Scientist: A phenylalanine on one of the target's helices touches three side chains of our 63-residue starting minibinder. The target is Large polyvalent protein associated domain-containing protein, possibly just one domain of it.

Target: MDIHIKIVPHKEQRYNTVGDYWIEDGVIQIRVSEMGNEDYEFLTLDHEIHEIYLCLKRGIKFEDIDKFDMDFEKDRELGLYSFNDEPGDYKEAPYHREHQFASMIEEIVSSEYFR

Starting binder: QDARELERRKALEEFLEYVSFIFREIRKGGSVTLSSEEAKELIRAMLKLEKAMQKEVFEEEER

Backbone model:
């Protein structure tokens, strides 16, 4: 299974997110937003790769992730969540467990990488 | 304890080498495609890291 990765302007993301992934014709697609800081882009990529691996391992469907994230973004626009709230932090997210682990690794990487 | 910490550090460093390679390739050409073989190497690194970290999270998943 091939993986195709790009860093793109944020406005080109499918919805308001800095990291996004889906499967297209048997290829995993990853998009990381340009953030004006390569370290943040690196950490985002690290997070998405790890989360994808864990989601595939547990059989989480990416379409279910997309639906939850898009509904969450709509609720944010309605004022139910702040700009700091991440959908994966909520137990209702189908990928909550995977998100927590990826976030833990990201924090460790941030500590080691930014010495 | 020391053996577990060494295993965690080795797994983390191996994983970071793959991510650093990916990032450098993207900077060269705007994107990168990992072949199935390259993806397998990345998966092996993540599996090692997951196992090294799993005991801290293991009990919650078993409940």
């Amino acid at each position: 299974m091939d993986i195709h990765i790009k860093i793109v302007p944020h406005k080109e993301q499918r919805y308001n997110t800095v990291g996004d992934y889906w499967i297209e014709d048997g290829v995993i697609q990853i998009r990381v937003s340009e953030m004006g800081n390569e370290d943040y882009e690196f950490l985002t990529l690290d997070h998405e790769i790890h989360e994808i691996y864990l989601c595939l391992k547990r059989g989480i469907k990416f379409e279910d992730i997309d639906k939850f994230d898009m509904d969450f973004e709509k609720d944010r626009e309605l004022g139910l969540y702040s700009f700091n709230d991440e959908p994966g932090d909520y137990k209702e997210a189908p990928y909550h467990r995977e998100h927590q682990f990826a976030s833990m690794i990201e924090e460790i990487v941030s500590s080691e990488y930014f010495r | 304890q020391d053996a577990r910490e060494l295993e965690r550090r080795k797994a983390l460093e191996e994983f970071l080498e793959y991510v650093s390679f990916i990032f450098r390739e993207i900077r060269k050409g705007g994107s990168v495609t990992l072949s199935s073989e390259e993806a397998k190497e990345l998966i092996r690194a993540m599996l090692k890291l997951e196992k090294a970290m799993q005991k801290e999270v293991f009990e919650e998943e078993e409940r």

How do they meet?

Colleague: That is target F42, covered by L16, V19 and F23 of the binder's first helix. The binder's strand pairs with target I3 and I5, and its second helix lies against target I49, Y53 and F101. All structures and mutation effects here are inferred from computer predictions, not measured.

Scientist: In the first round, is I22L likely to gain or lose affinity?

Colleague: Likely neither. In the first helix, I22 rests against target I5 and L45, while leucine only grazes I5. That packing seems to allow some slack. The starting design stays.

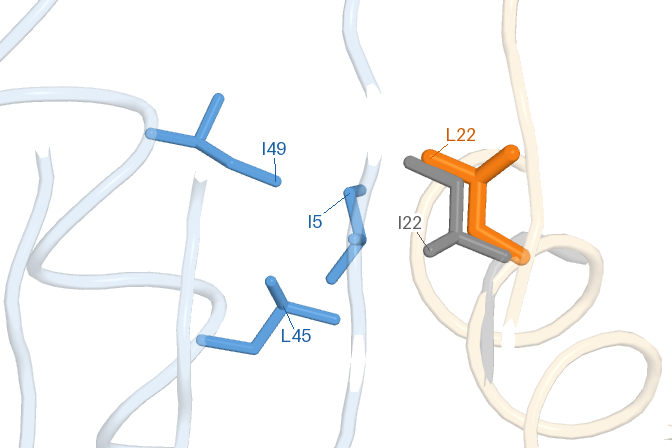
I22L with the old side chain gray, the new one orange, and target I5, L45 and I49 blue. Here and below, any dashes link polar atoms that lie close in one sampled model; the description keeps to bonds found in a majority of the models.

Scientist: True or false: F15W/L34F binds less tightly than the start.

Colleague: False; predicted binding is roughly equal, so neither is kept. In the first helix, W15 trades packing against target D46 and H50 for a hydrogen bond to D46 and contact with I49. On the strand, F34 keeps the backbone bond to target I3 but shifts its packing to I5.

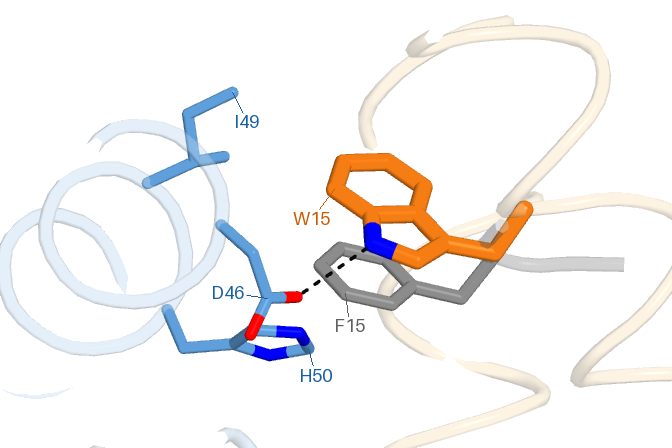
F15W with target D46, I49 and H50.

Scientist: Does L34D still hold onto the target as well?

Colleague: No, it is predicted to hold far less well. Leucine lay against target I3, and with aspartate the binder cannot be placed reliably. A charge beside that hydrophobic side chain is probably costly.

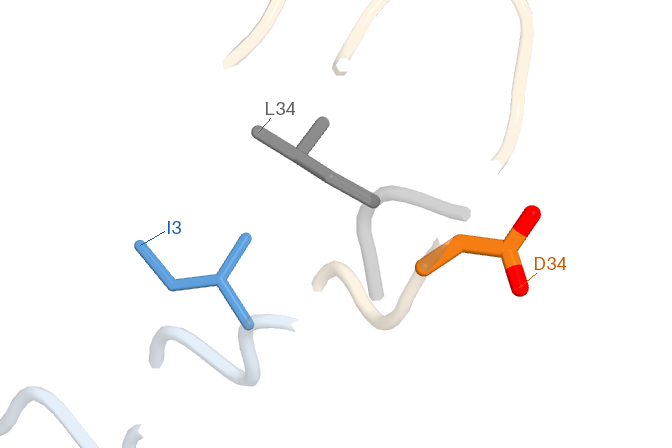
L34D with target I3.

Scientist: Should F23K/E61S gain or lose affinity?

Colleague: It is likely to lose. The F23 ring touches target I7, E41, F42 and L45; lysine keeps only F42 and forms a salt bridge with target D39. Binder loop position 61 has no lasting contact either way, so I suspect the missing ring, though it isn't tested alone.

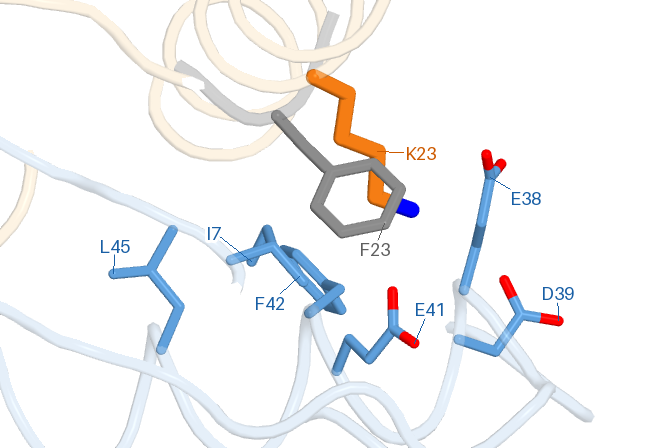
F23K with target I7, D39, E41, F42 and L45.

Scientist: True or false: T33Y/E50H weakens binding.

Colleague: False; predicted binding is tighter. On the strand, T33 only brushed the target, whereas tyrosine lies against its D2 and H4 and hydrogen-bonds to D2. In the second helix, the new histidine gives up a salt bridge to target K57, keeps target F101, reaches target L54 and hydrogen-bonds to the target's own H50. Either mutation could be responsible, and both enter the best design so far.

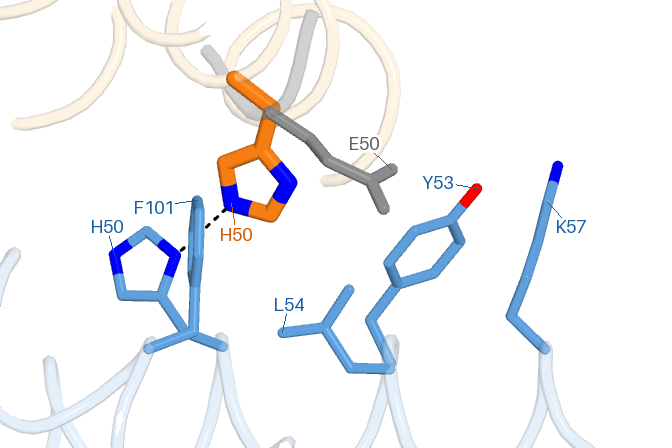
E50H with target H50, L54, K57 and F101.

Scientist: Does that design hold on as well with G30P/L34E?

Colleague: No, far less well in the prediction, with no dependable bound arrangement. Glutamate puts a charge where leucine met target I3, and proline restricts the loop leading into the binder's strand. Either might upset strand pairing.

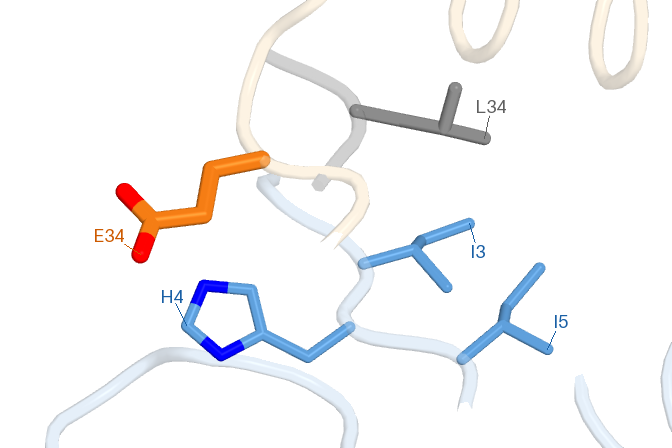
L34E with target I3, H4 and I5.

Scientist: Which way is affinity likely to go with R9F/I22N?

Colleague: It is expected to fall sharply. Binder R9 had a salt bridge to target E112, and I22 touched target I5. Neither replacement keeps a stable contact, so the first helix loses both a charge pair and hydrophobic packing.

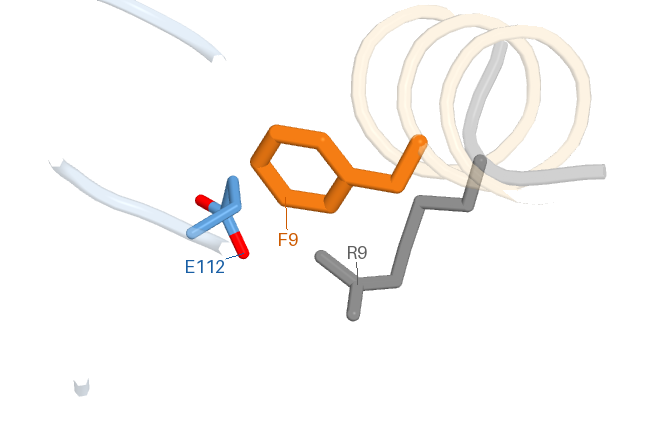
R9F with target E112.

Scientist: True or false: V19F binds less tightly than the best design so far.

Colleague: False; it is modelled to bind more tightly and is carried forward. Valine reached target F42 and L45 from the first helix, and phenylalanine adds target D46 and I49. As a lone mutation it earns the credit, probably by filling space that valine left open.

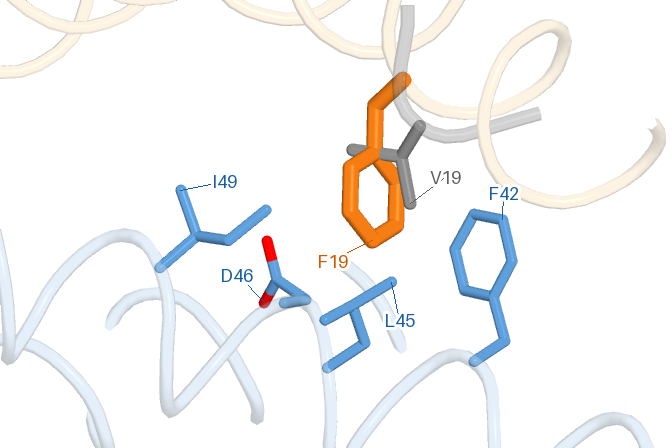
V19F with target F42, L45, D46 and I49.

Scientist: Does R27Q hold on as well as before?

Colleague: Yes, about as well by prediction, though it isn't adopted. Salt bridges from the first helix to target E38 and E41 become a hydrogen bond to E38, suggesting that a neutral polar group suffices here.

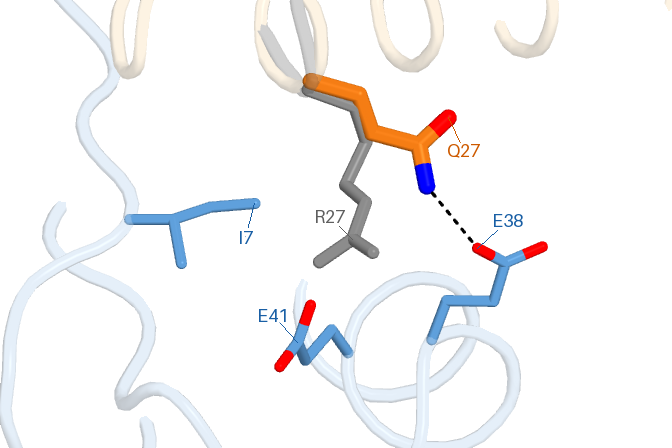
R27Q with target I7, E38 and E41.

Scientist: Would you expect a gain or a loss from R9N?

Colleague: Neither; computed affinity holds, and R9 stays. In this design the arginine only skims target E112, and asparagine only skims target Y113, so little seems to be at stake.

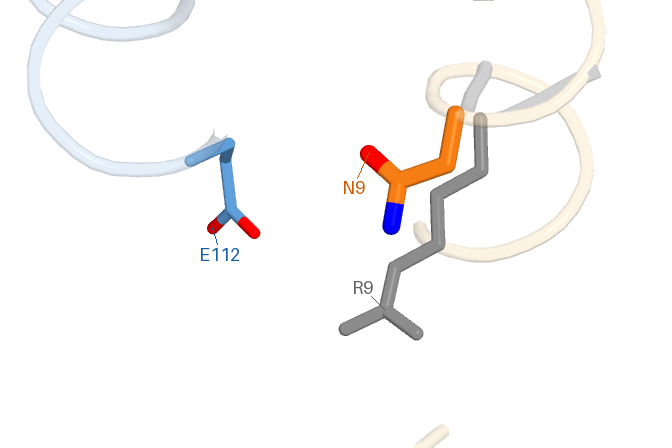
R9N with target E112.

Scientist: True or false: R9F/L12A loosens binding.

Colleague: True, as predicted. Binder F9 settles against target E112, while shortening L12 removes light contacts with target I108 and V109. Binder S20 also loses its hydrogen bond to target Y113, but that happened harmlessly with R9N. The leucine may matter, though this pair cannot establish it.

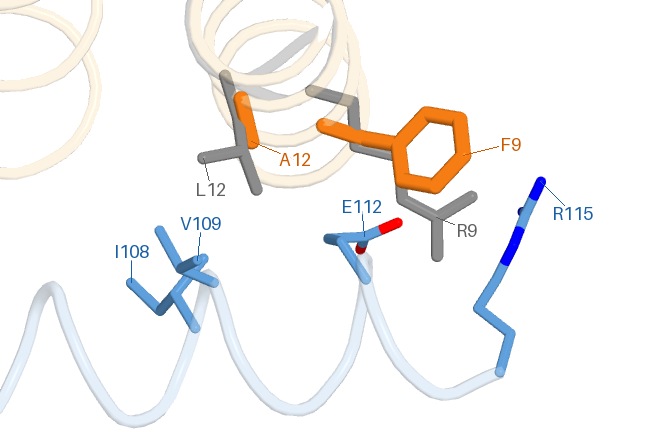
R9F/L12A with target I108, V109, E112 and R115.

Scientist: Does Q54N/V57K keep the same grip?

Colleague: Yes, the modelled grip is much the same, and neither is kept. Both sit in the second helix, where position 54 has no persistent contact before or after. Lysine drops valine's contact with target M104, which appears dispensable.

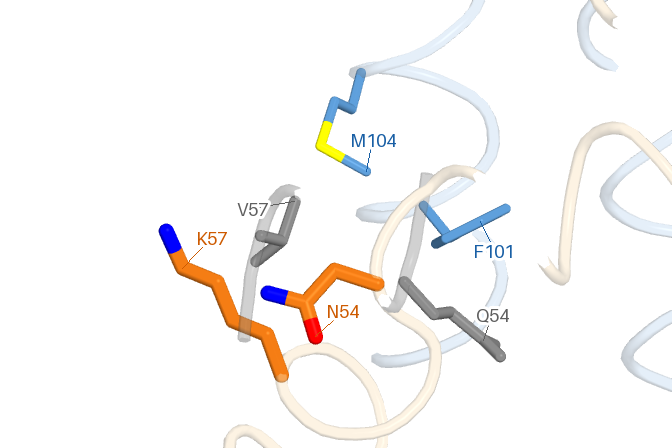
Q54N/V57K with target F101 and M104.

Scientist: Is L12E/F23K likely to raise or lower affinity?

Colleague: A large drop is predicted. E12 exchanges light contacts around target V109 for a hydrogen bond to target Y113. K23 forms a salt bridge with target E38 but leaves target E41 and F42. Again, new polar contacts apparently fail to replace hydrophobic ones.

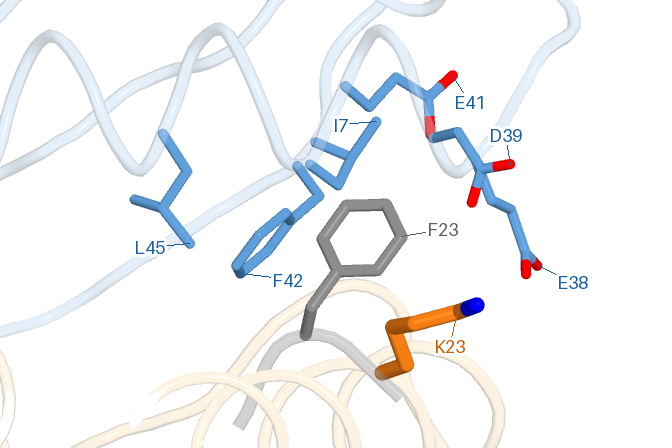
F23K with target E38, E41 and F42.

Scientist: True or false: L16D/L34M binds less tightly.

Colleague: True, and by a wide computed margin. L16 covered target F42, V109 and Y113; aspartate retains only Y113, adding a hydrogen bond to it. M34 keeps the backbone bond to target I3 but loses the packing. Charge in a greasy patch is a plausible cause, though methionine may contribute.

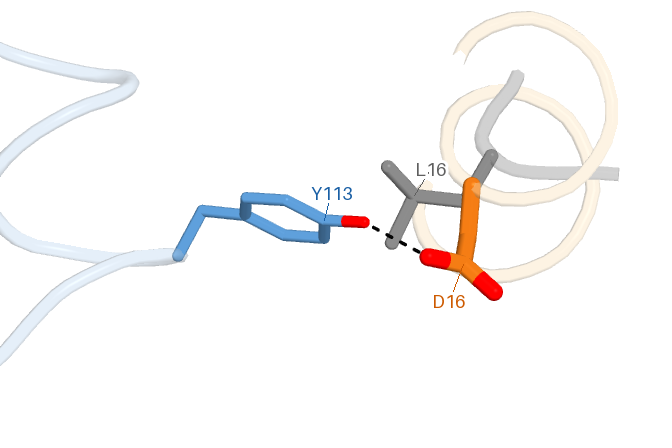
L16D with target Y113, the old binder overlaid on the new pose.

Scientist: Does R8Y/M46Y hold on as well?

Colleague: No, its predicted hold is weaker. Y8 swaps a salt bridge with target E112 for contact with target I108. In the second helix, Y46 keeps target I49 and H50 and hydrogen-bonds to target D46, but loses target Y53. Flexible methionine may fit better than a rigid ring.

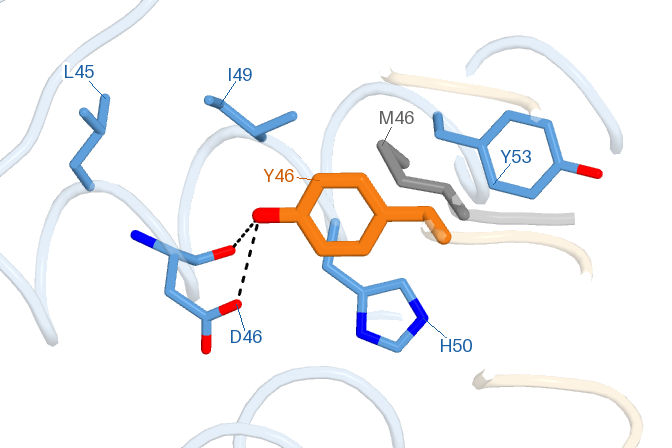
M46Y with target D46, I49, H50 and Y53.

Scientist: Gain or loss for S20G/M46H?

Colleague: A large predicted loss. Glycine removes the serine's hydrogen bond to target Y113 and may destabilize the first helix. H46, like tyrosine, touches target I49 and H50 but misses Y53. The two effects can't be separated.

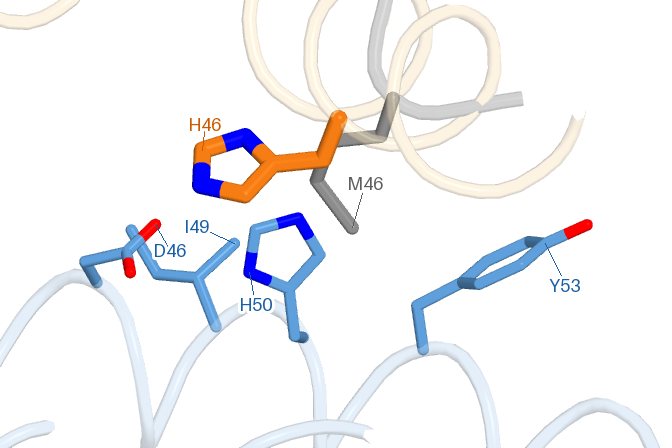
M46H with target D46, I49, H50 and Y53.

Scientist: True or false: L34K/L49M weakens binding.

Colleague: True, according to the prediction. K34 preserves the backbone bond to target I3 but no longer nestles against it. In the second helix, M49 sits more firmly on target H50 and I105 than leucine did, which seemingly doesn't compensate.

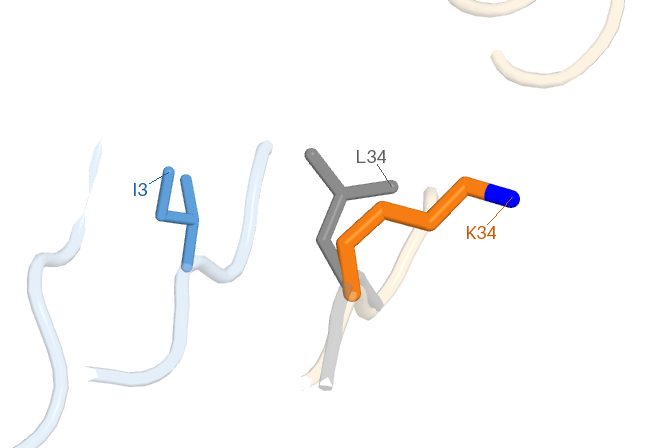
L34K with target I3.

Scientist: Does I26A/I43F hold on as well as the best design so far?

Colleague: Yes, and it is predicted to hold even better, so both are kept. In the first helix, A26 retains target I7 and lets go of I5. In the second, F43 keeps target Y53 and adds I3, spanning the target's helix and strand. That bridge may explain the gain, but neither mutation is tested alone.

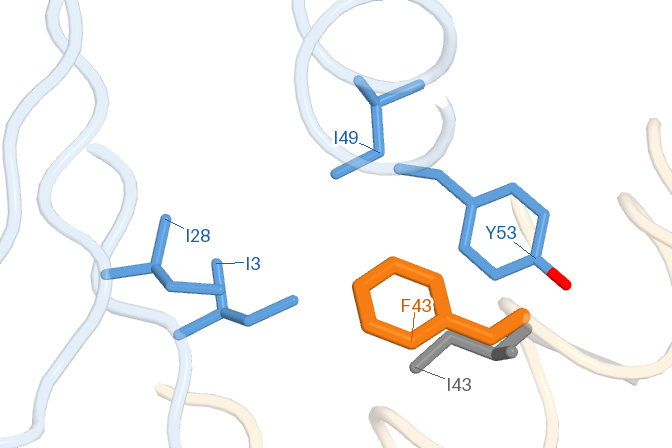
I43F with target I3, I28, I49 and Y53.

Scientist: Which design comes out best overall?

Colleague: That one, carrying V19F/I26A/T33Y/I43F/E50H. It is predicted to bind far better than the start, with a confidently modelled interface.

Final binder: QDARELERRKALEEFLEYFSFIFREARKGGSVYLSSEEAKELFRAMLKLHKAMQKEVFEEEER

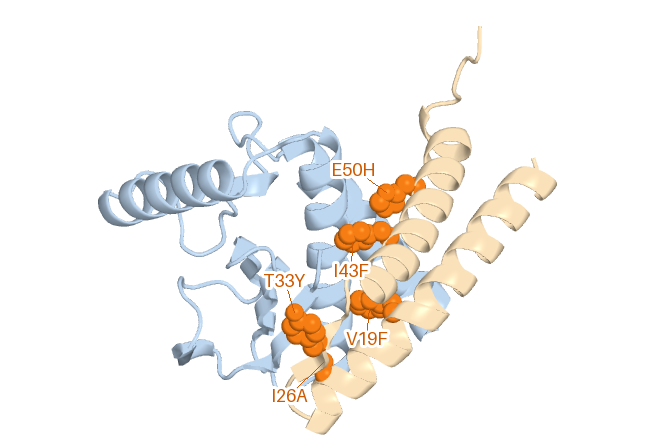
The final complex, with the target pale blue, the binder pale orange and side chains that differ from the start as orange spheres.

Scientist: So what does this target want from a binder?

Colleague: The predictions favor hydrophobic cover around target F42, supplied by binder L16, F19 and F23, with the clearest evidence for an aromatic ring at 19. They favor backbone pairing through binder V32 and L34, with leucine or perhaps phenylalanine at 34. In the binder's second helix, they favor flexible M46 against target I49, H50 and Y53, alongside F43. Binder Y33 and H50 offer rings that also hydrogen-bond, though the support for these and for positions 43 and 46 comes from paired mutations. Binder positions 9, 27, 54 and 57 tolerate the polar replacements tried.

Avoid charge at binder position 34, especially an acid. Paired mutations also argue against charge at 16 or 23, asparagine at 22 and polar rings at 46. On this surface, a new salt bridge or hydrogen bond seldom appears to repay lost hydrophobic packing.